# Editing a nanobody against an AraC/XylS-type helix-turn-helix protein

The target is an HTH araC/xylS-type domain-containing protein from Verrucomicrobiales.

Target sequence: MAQDLPRFTITRKGQRFVCPDGQDLLELAEAEGFSVSGVAEHLKLTNRQLEYAVERASGLRPKELFRRHRMLLARRLVAEGFSLQVIAQRLNFKHYTHFASEVKSYFDLPPRQFQKSVRALCPET

Starting nanobody, numbered sequentially along the chain: QVQLVESGGGLAKPGGSLRLSCVATGTISNIYATGWYRQAPGKDRELVAEIIRGRPPRYADSVKGRFTISRDDAKNAVYLQMSDLKSEDTAVYYCNIIDSPSGRSIYRANTYWGQGTRVTVSS

Co-folded model of the target and the binder:
């Protein structure tokens, strides 16, 4: 029996994705450094099993869902006053240049312009 | 509502020492991460030292061996012992606490910053 494949169901609750054991998928992704294989290993799934479960719940492959979440966290951390270097490290980018490339790709702005634009919208304190 | 109150800044001579303190008021669920950051005029705010749950303390290269971060969870307090101060340590120092209900993610956490305490190191 391939009895575990159809039984691992991720439940979507608004913008949250909840695993059968009650874990929040996006919280787990952060804890695993946004690694698809790391999340799959933690849940005791193959990458294929995780891809199936995530795609059915979200309409996205895990890599794209985790990338979206990672980049939205980056924007939030900029708004909360963290430097670009700290953000890259907190979000498990191996090199700052990779983070910078992802910022430009995802937000269509160089990192310093991205930082300025986000902080201009949230001038707290 | 949580507020962070920093103290211990001031004027120091090169080679001197200061101890920064940061005490949180209000309700903190679980401190996921806490640290000290600094901002000199014309520069971005940079990490000085941090403690993230489950990890050893981290320090900026420029302060390793000179500064020590510590925390007291019973008092919701964070400290920075600064030794062998140099003129390049002159900055406003900010305390940060990330309060995470789960204790393991920033995704569902609240971030708090202090108002800043000025450290000036001059000959």
């Amino acid at each position: 029996m391939a009895q575990d494949l159809p039984r691992f169901t991720i439940t979507r609750k608004g913008q949250r994705f909840v695993c059968p054991d009650g874990q929040d998928l996006l919280e787990l992704a952060e804890a695993e450094g946004f690694s698809v294989s790391g999340v799959a290993e933690h849940l005791k799934l193959t990458n294929r099993q995780l891809e199936y479960a995530v795609e059915r719940a979200s309409g996205l492959r895990p890599k794209e869902l985790f990338r979206r979440h990672r980049m939205l966290l980056a924007r939030r951390l900029v708004a909360e006053g963290f430097s670009l270097q700290v953000i890259a490290q907190r979000l498990n980018f191996k090199h700052y240049t990779h983070f910078a490339s992802e910022v430009k790709s995802y937000f269509d702005l160089p990192p310093r312009q991205f930082q300025k634009s986000v902080r201009a919208l949230c001038p707290e304190t | 509502q949580v507020q962070l109150v920093e103290s211990g800044g001031g004027l120091a001579k090169p080679g001197g020492s200061l101890r920064l303190s940061c005490v949180a008021t209000g309700t903190i669920s679980n401190i996921y991460a806490t640290g000290w950051y600094r901002q000199a005029p014309g520069k971005d705010r940079e990490l000085v030292a941090e403690i993230i749950r489950g990890r050893p303390p981290r320090y900026a290269d420029s302060v390793k061996g000179r500064f020590t971060i510590s925390r007291d969870d019973a008092k919701n307090a964070v400290y920075l012992q600064m030794s062998d101060l140099k003129s390049e340590d002159t900055a406003v120092y900010y305390c940060n606490i990330i309060d995470s209900p789960s204790g393991r993610s920033i995704y569902r956490a609240n971030t708090y910053w202090g108002q800043g305490t000025r450290v000036t190191v001059s000959s």

All structures and binding effects here are model predictions, so experiments might show something different.

## CDR3 and the target's helices

Step 1 makes S102F+T111Y in CDR3, where Ser102 hydrogen-bonds to target Glu27, and Thr111 bonds to target Glu80 and lies against Phe82. The pair is computed to be unfavorable, so the starting design remains the baseline. Tyr111 spreads across target Arg76, Leu77, Glu80 and Phe82, but Phe102 only grazes Glu27. Both original hydrogen bonds disappear and neighboring polar contacts rearrange, which may outweigh the added packing.

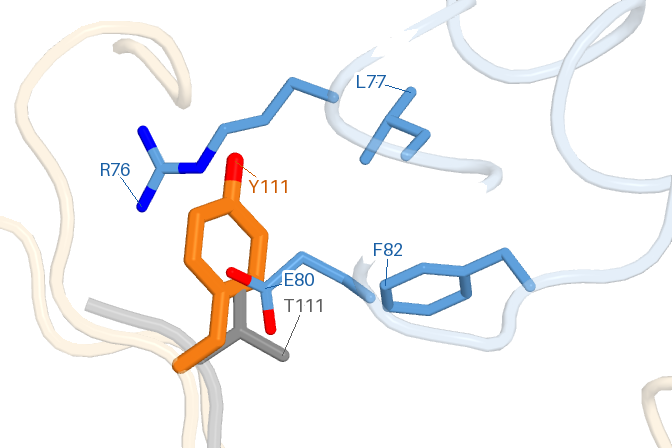
T111Y with target Arg76, Leu77, Glu80 and Phe82, showing the old side chain in gray, the new in orange and target residues in blue. Here and below, any dashes link polar atoms that lie close in one sampled model; the text counts only contacts that most of the models share.

Step 2 tries T111D alone, replacing the same threonine beside target Glu80 and Phe82. It is predicted to be severely damaging. The model cannot place the binder reliably, plausibly because aspartate brings a negative charge up against Glu80.

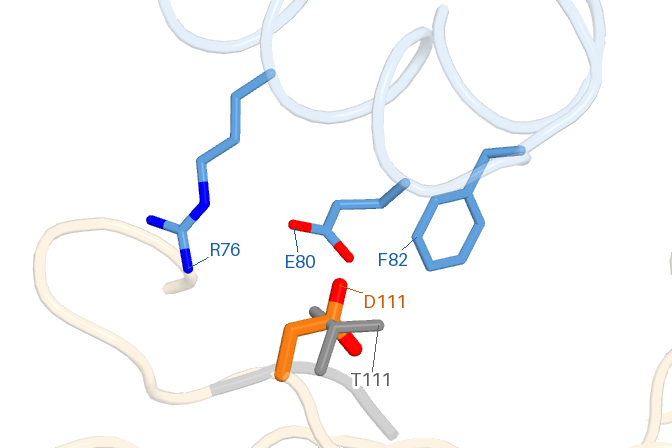
T111D with target Arg76, Glu80 and Phe82.

Step 3 combines R104Y+S105G+T111Y. Binder Arg104, Ser105 and Thr111 hydrogen-bond to target Gln23, Glu27 and Glu80, respectively. The combination is computed to be favorable and becomes the baseline. Tyr104 rests against target Glu27 and Leu28, Gly105 makes little contact, and Tyr111 again covers the target patch around Leu77 and Phe82. Broader aromatic packing may repay the lost hydrogen bonds, though no single edit can take the credit.

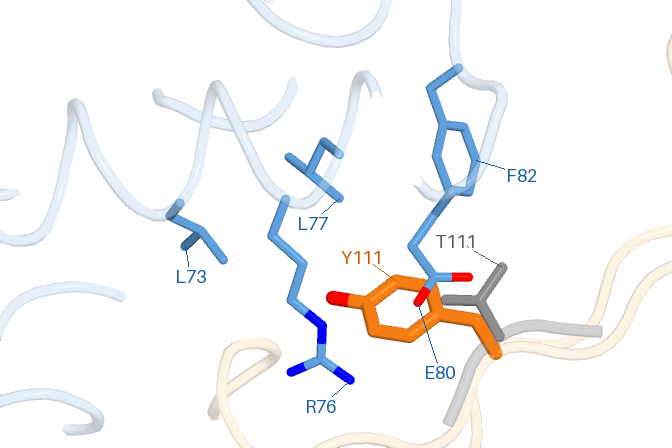
T111Y with target Leu73, Arg76, Leu77, Glu80 and Phe82.

Step 4 introduces R108G+Y111T. Binder Arg108 forms a salt bridge with target Glu27 while lying near the like-charged Arg16, and binder Tyr111 covers the Leu77 patch. The result is computed to be strongly unfavorable. Thr111 regains its bond to target Glu80 but leaves Arg76 and Leu77, while Gly108 hardly reaches the target. Lost packing and a more flexible loop could both contribute.

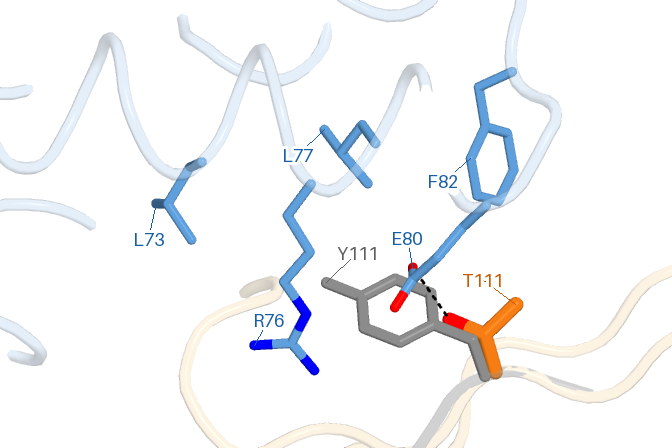
Y111T with target Leu73, Arg76, Leu77, Glu80 and Phe82.

In step 5, I98K+Y104H changes an isoleucine that brushes target Phe82 and Arg90, and the tyrosine against target Glu27 and Leu28. This is predicted to be highly damaging. No dependable binding arrangement emerges, so contacts cannot explain it. One possibility is that lysine's charge is poorly suited to a spot between a hydrophobic ring and an arginine.

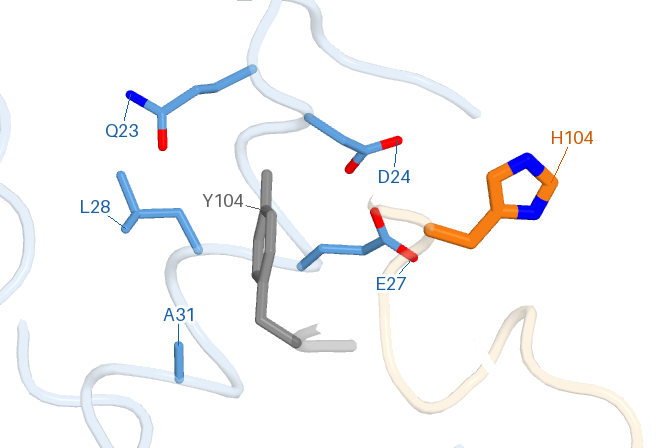
Y104H laid onto the earlier design's pose, with target Asp24, Glu27 and Leu28.

Step 6 reaches into CDR2 with R58Y+I98M+Y104V. Arg58 hydrogen-bonds to target Gln89, Ile98 skims target Phe82 and Arg90, and Tyr104 meets target Glu27 and Leu28. Together the edits are computed to be unfavorable. Met98 settles against target Arg90, but Tyr58 loses the hydrogen bond and Val104 has no lasting contact. Valine may be too short to replace the ring.

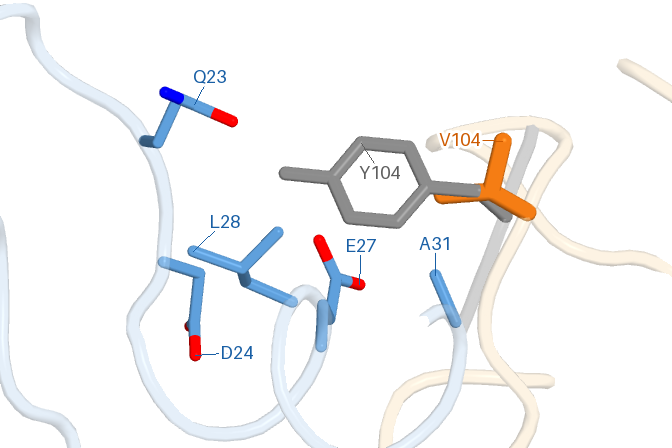
Y104V with target Gln23, Asp24, Glu27 and Leu28.

Step 7 makes Y104L+I106W+Y111F. The tyrosines occupy the target's Glu27 and Leu77 patches, while Ile106 nestles against target Leu73 and Leu77. The set is predicted to be damaging. Phe111 keeps the tyrosine's partners, but Leu104 loses target Leu28, and Trp106 trades target Leu73 for Arg90. A poorer fit to these leucines is a possible cause.

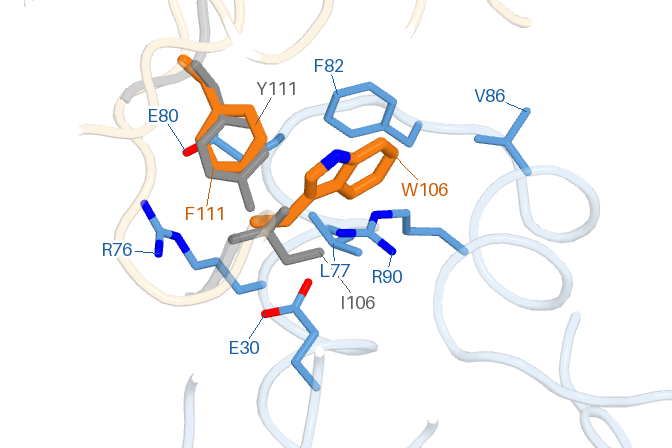
I106W+Y111F with target Glu30, Leu77, Phe82 and Arg90.

Step 8 tests G105F+Y107R. Gly105 lightly touches target Glu27 and Glu30. Tyr107 hydrogen-bonds to target Asp24, contacts Leu26, Glu27, His69 and Leu73, and bonds through its backbone to Glu30 and Arg76. The pair is computed to be very unfavorable, leaving the step 3 baseline in place. The binder's placement becomes uncertain. Arginine may fill the tyrosine's site poorly despite the nearby acids, or phenylalanine may crowd the loop.

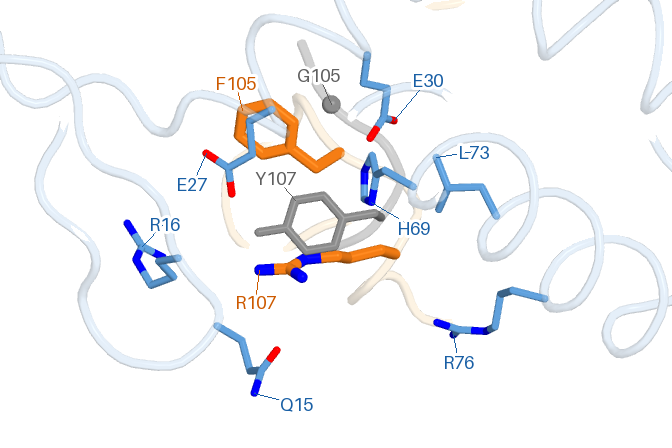
G105F+Y107R with target Arg16, Glu27, Glu30 and His69.

## CDR2 near target Gln89 and Arg90

Step 9 applies I52V+P57I, where Ile52 just reaches target Arg90 and Pro57 has no regular target partner. The change is predicted to be advantageous, and both edits join the baseline. The contacts stay essentially the same and do not explain the gain. Replacing proline might let CDR2 adopt a more suitable shape.

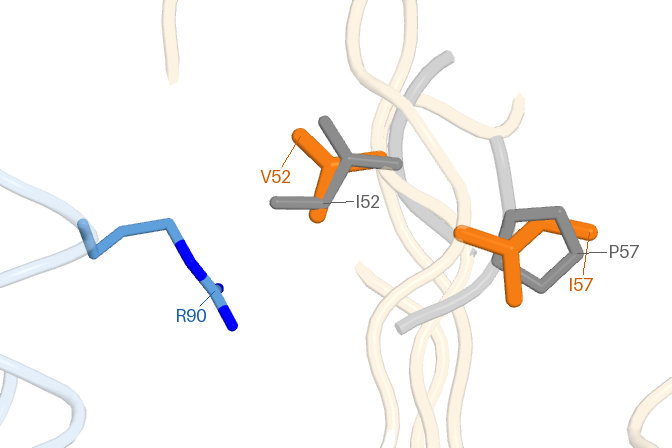
I52V+P57I with target Arg90.

Step 10 isolates R58Y, replacing the arginine that lies along target Gln89 and hydrogen-bonds to it. The edit is predicted to be tolerated, with about no change, and the baseline keeps Arg58. Tyr58 makes no persistent target contact, suggesting that the bond contributes little and that the other edits in step 6 mattered more.

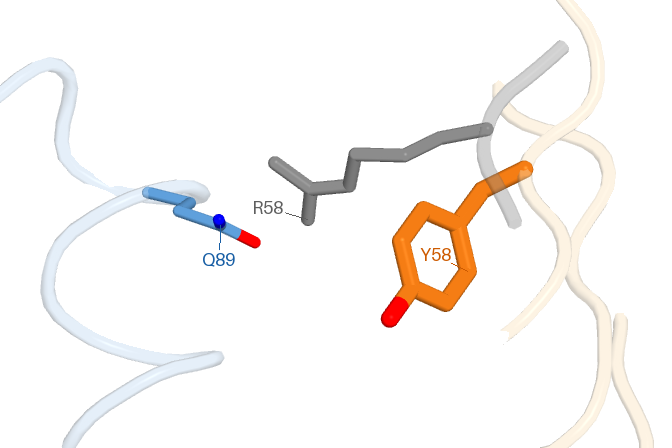
R58Y with target Gln89.

Step 11 combines V52I+R58I+Y111T. Val52 grazes target Arg90, Arg58 bonds to target Gln89, and Tyr111 spans target Arg76, Leu77, Glu80 and Phe82. These edits are computed to be strongly unfavorable, and no trustworthy complex results. As in step 4, removing the ring at 111 is a likely contributor, though neither step tests that alone.

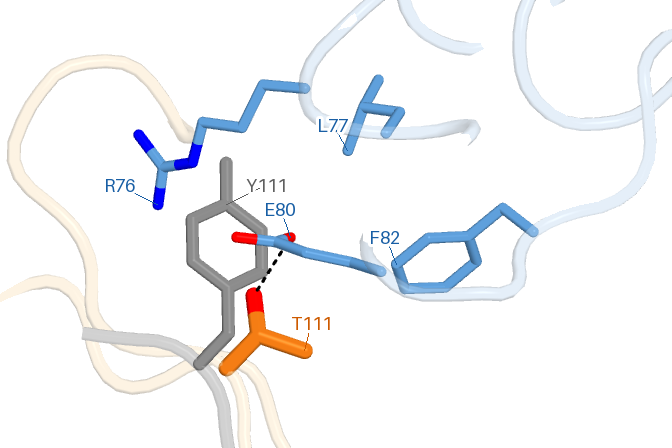
Y111T with target Arg76, Leu77, Glu80 and Phe82.

## Around target Phe82 and Asn92

Step 12 makes N96Y at the base of CDR3, where Asn96 sits against target Phe82. This edit is predicted to be advantageous and enters the baseline. Tyr96 has the same partner, while binder Tyr107 loses contact with target Leu73. An aromatic ring probably complements Phe82 better than a small polar amide does.

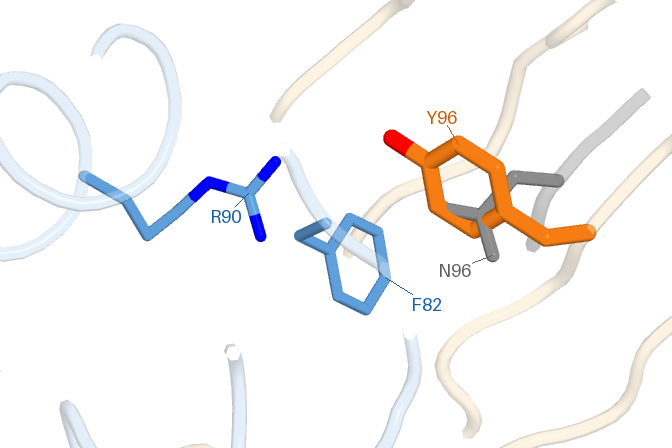
N96Y with target Phe82 and Arg90.

Step 13 tries R55Y in CDR2. Arg55 lies against target Arg90 and hydrogen-bonds to Asn92 and the backbones of Gln89 and Arg90. The replacement is predicted to be severely damaging. Tyr55 finds no stable contact, probably because it cannot reproduce the spread of hydrogen-bond donors that arginine offers to backbone carbonyls.

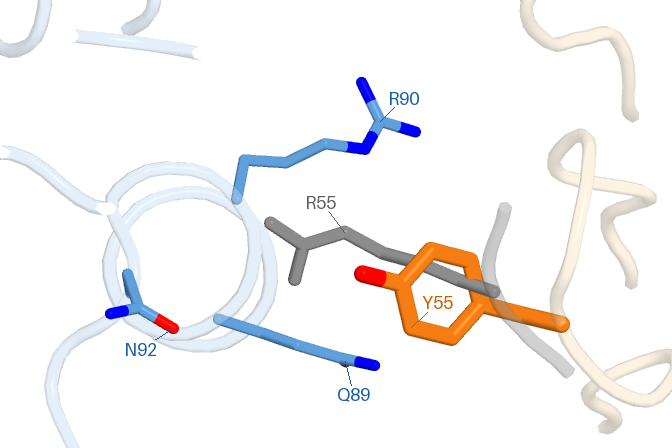
R55Y with target Gln89, Arg90 and Asn92.

## The middle of CDR3

Step 14 introduces G105K+R108E+Y111Q. Gly105 skims target Glu27 and Glu30, Arg108 lies against target Arg16, and Tyr111 covers the target's Leu77 patch. The trio is computed to be highly unfavorable, with no convincing bound arrangement. Although the new charges look complementary, losing glycine's backbone freedom or tyrosine's packing may outweigh any attraction.

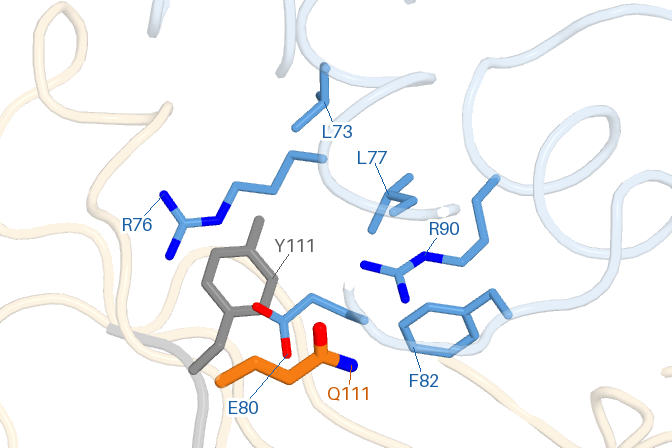
Y111Q with target Arg76, Leu77, Glu80 and Phe82.

Step 15 makes R58I+Y107L+R108N. Arg58 contacts target Val86 and Gln89, Tyr107 bonds to target Asp24 amid Leu26, Glu27, Glu30 and His69, and Arg108 touches target Arg16. The combination is predicted to be very damaging. Leu107 retains backbone bonding but packs against only target Glu27 and His69, losing the Asp24 bond. Ile58 and Asn108 make marginal contact, and binder Arg55 loses part of its hydrogen bonding, so the cost may be shared between the loops.

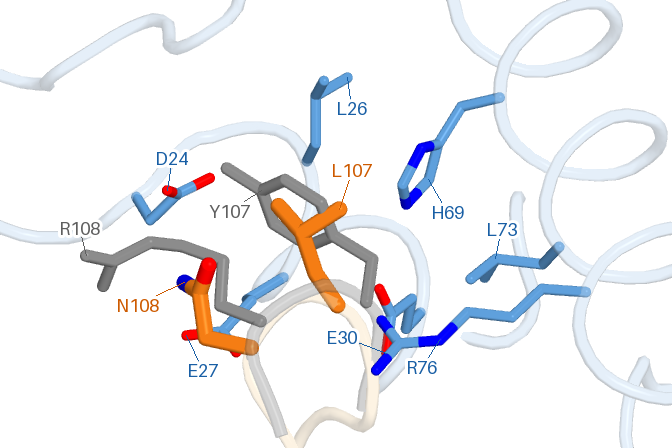
Y107L+R108N with target Asp24, Leu26, Glu27 and His69.

## The interface as a whole

The best design is the step 12 baseline, carrying I52V+P57I+N96Y+R104Y+S105G+T111Y. It is computed to be far more favorable than the start, with a confidently modelled interface.

Final sequence: QVQLVESGGGLAKPGGSLRLSCVATGTISNIYATGWYRQAPGKDRELVAEIVRGRPIRYADSVKGRFTISRDDAKNAVYLQMSDLKSEDTAVYYCYIIDSPSGYGIYRANYYWGQGTRVTVSS

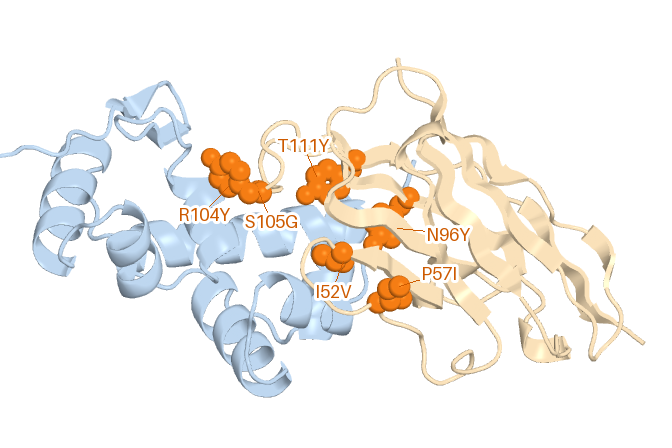
The final complex, with the target pale blue, the binder pale orange and side chains that differ from the start as orange spheres.

The predictions favor aromatic and hydrophobic cover around target Leu77 and Phe82, supplied by binder Tyr96 and Tyr111 alongside Tyr37, Ile98, Ile106 and Trp113. Of the gains, only Tyr96 is isolated by a single edit. Near target Asp24 and Glu27, they favor binder tyrosines at 104 and 107, which both pack and hydrogen-bond, together with Gly105 and Arg108, although this evidence comes from combined edits.

In CDR2, they favor keeping Arg55 to bond with the target backbone, whereas Arg58 can give way to tyrosine. Val52 and Ile57 help as a pair for unclear reasons, and binder Glu50 keeps an untested salt bridge to target Arg90.

The predictions argue against aspartate at binder position 111 and tyrosine at 55. Less directly, they discourage lysine at 98, bulk at 105 or 106, and removing the tyrosine rings at 104, 107 or 111.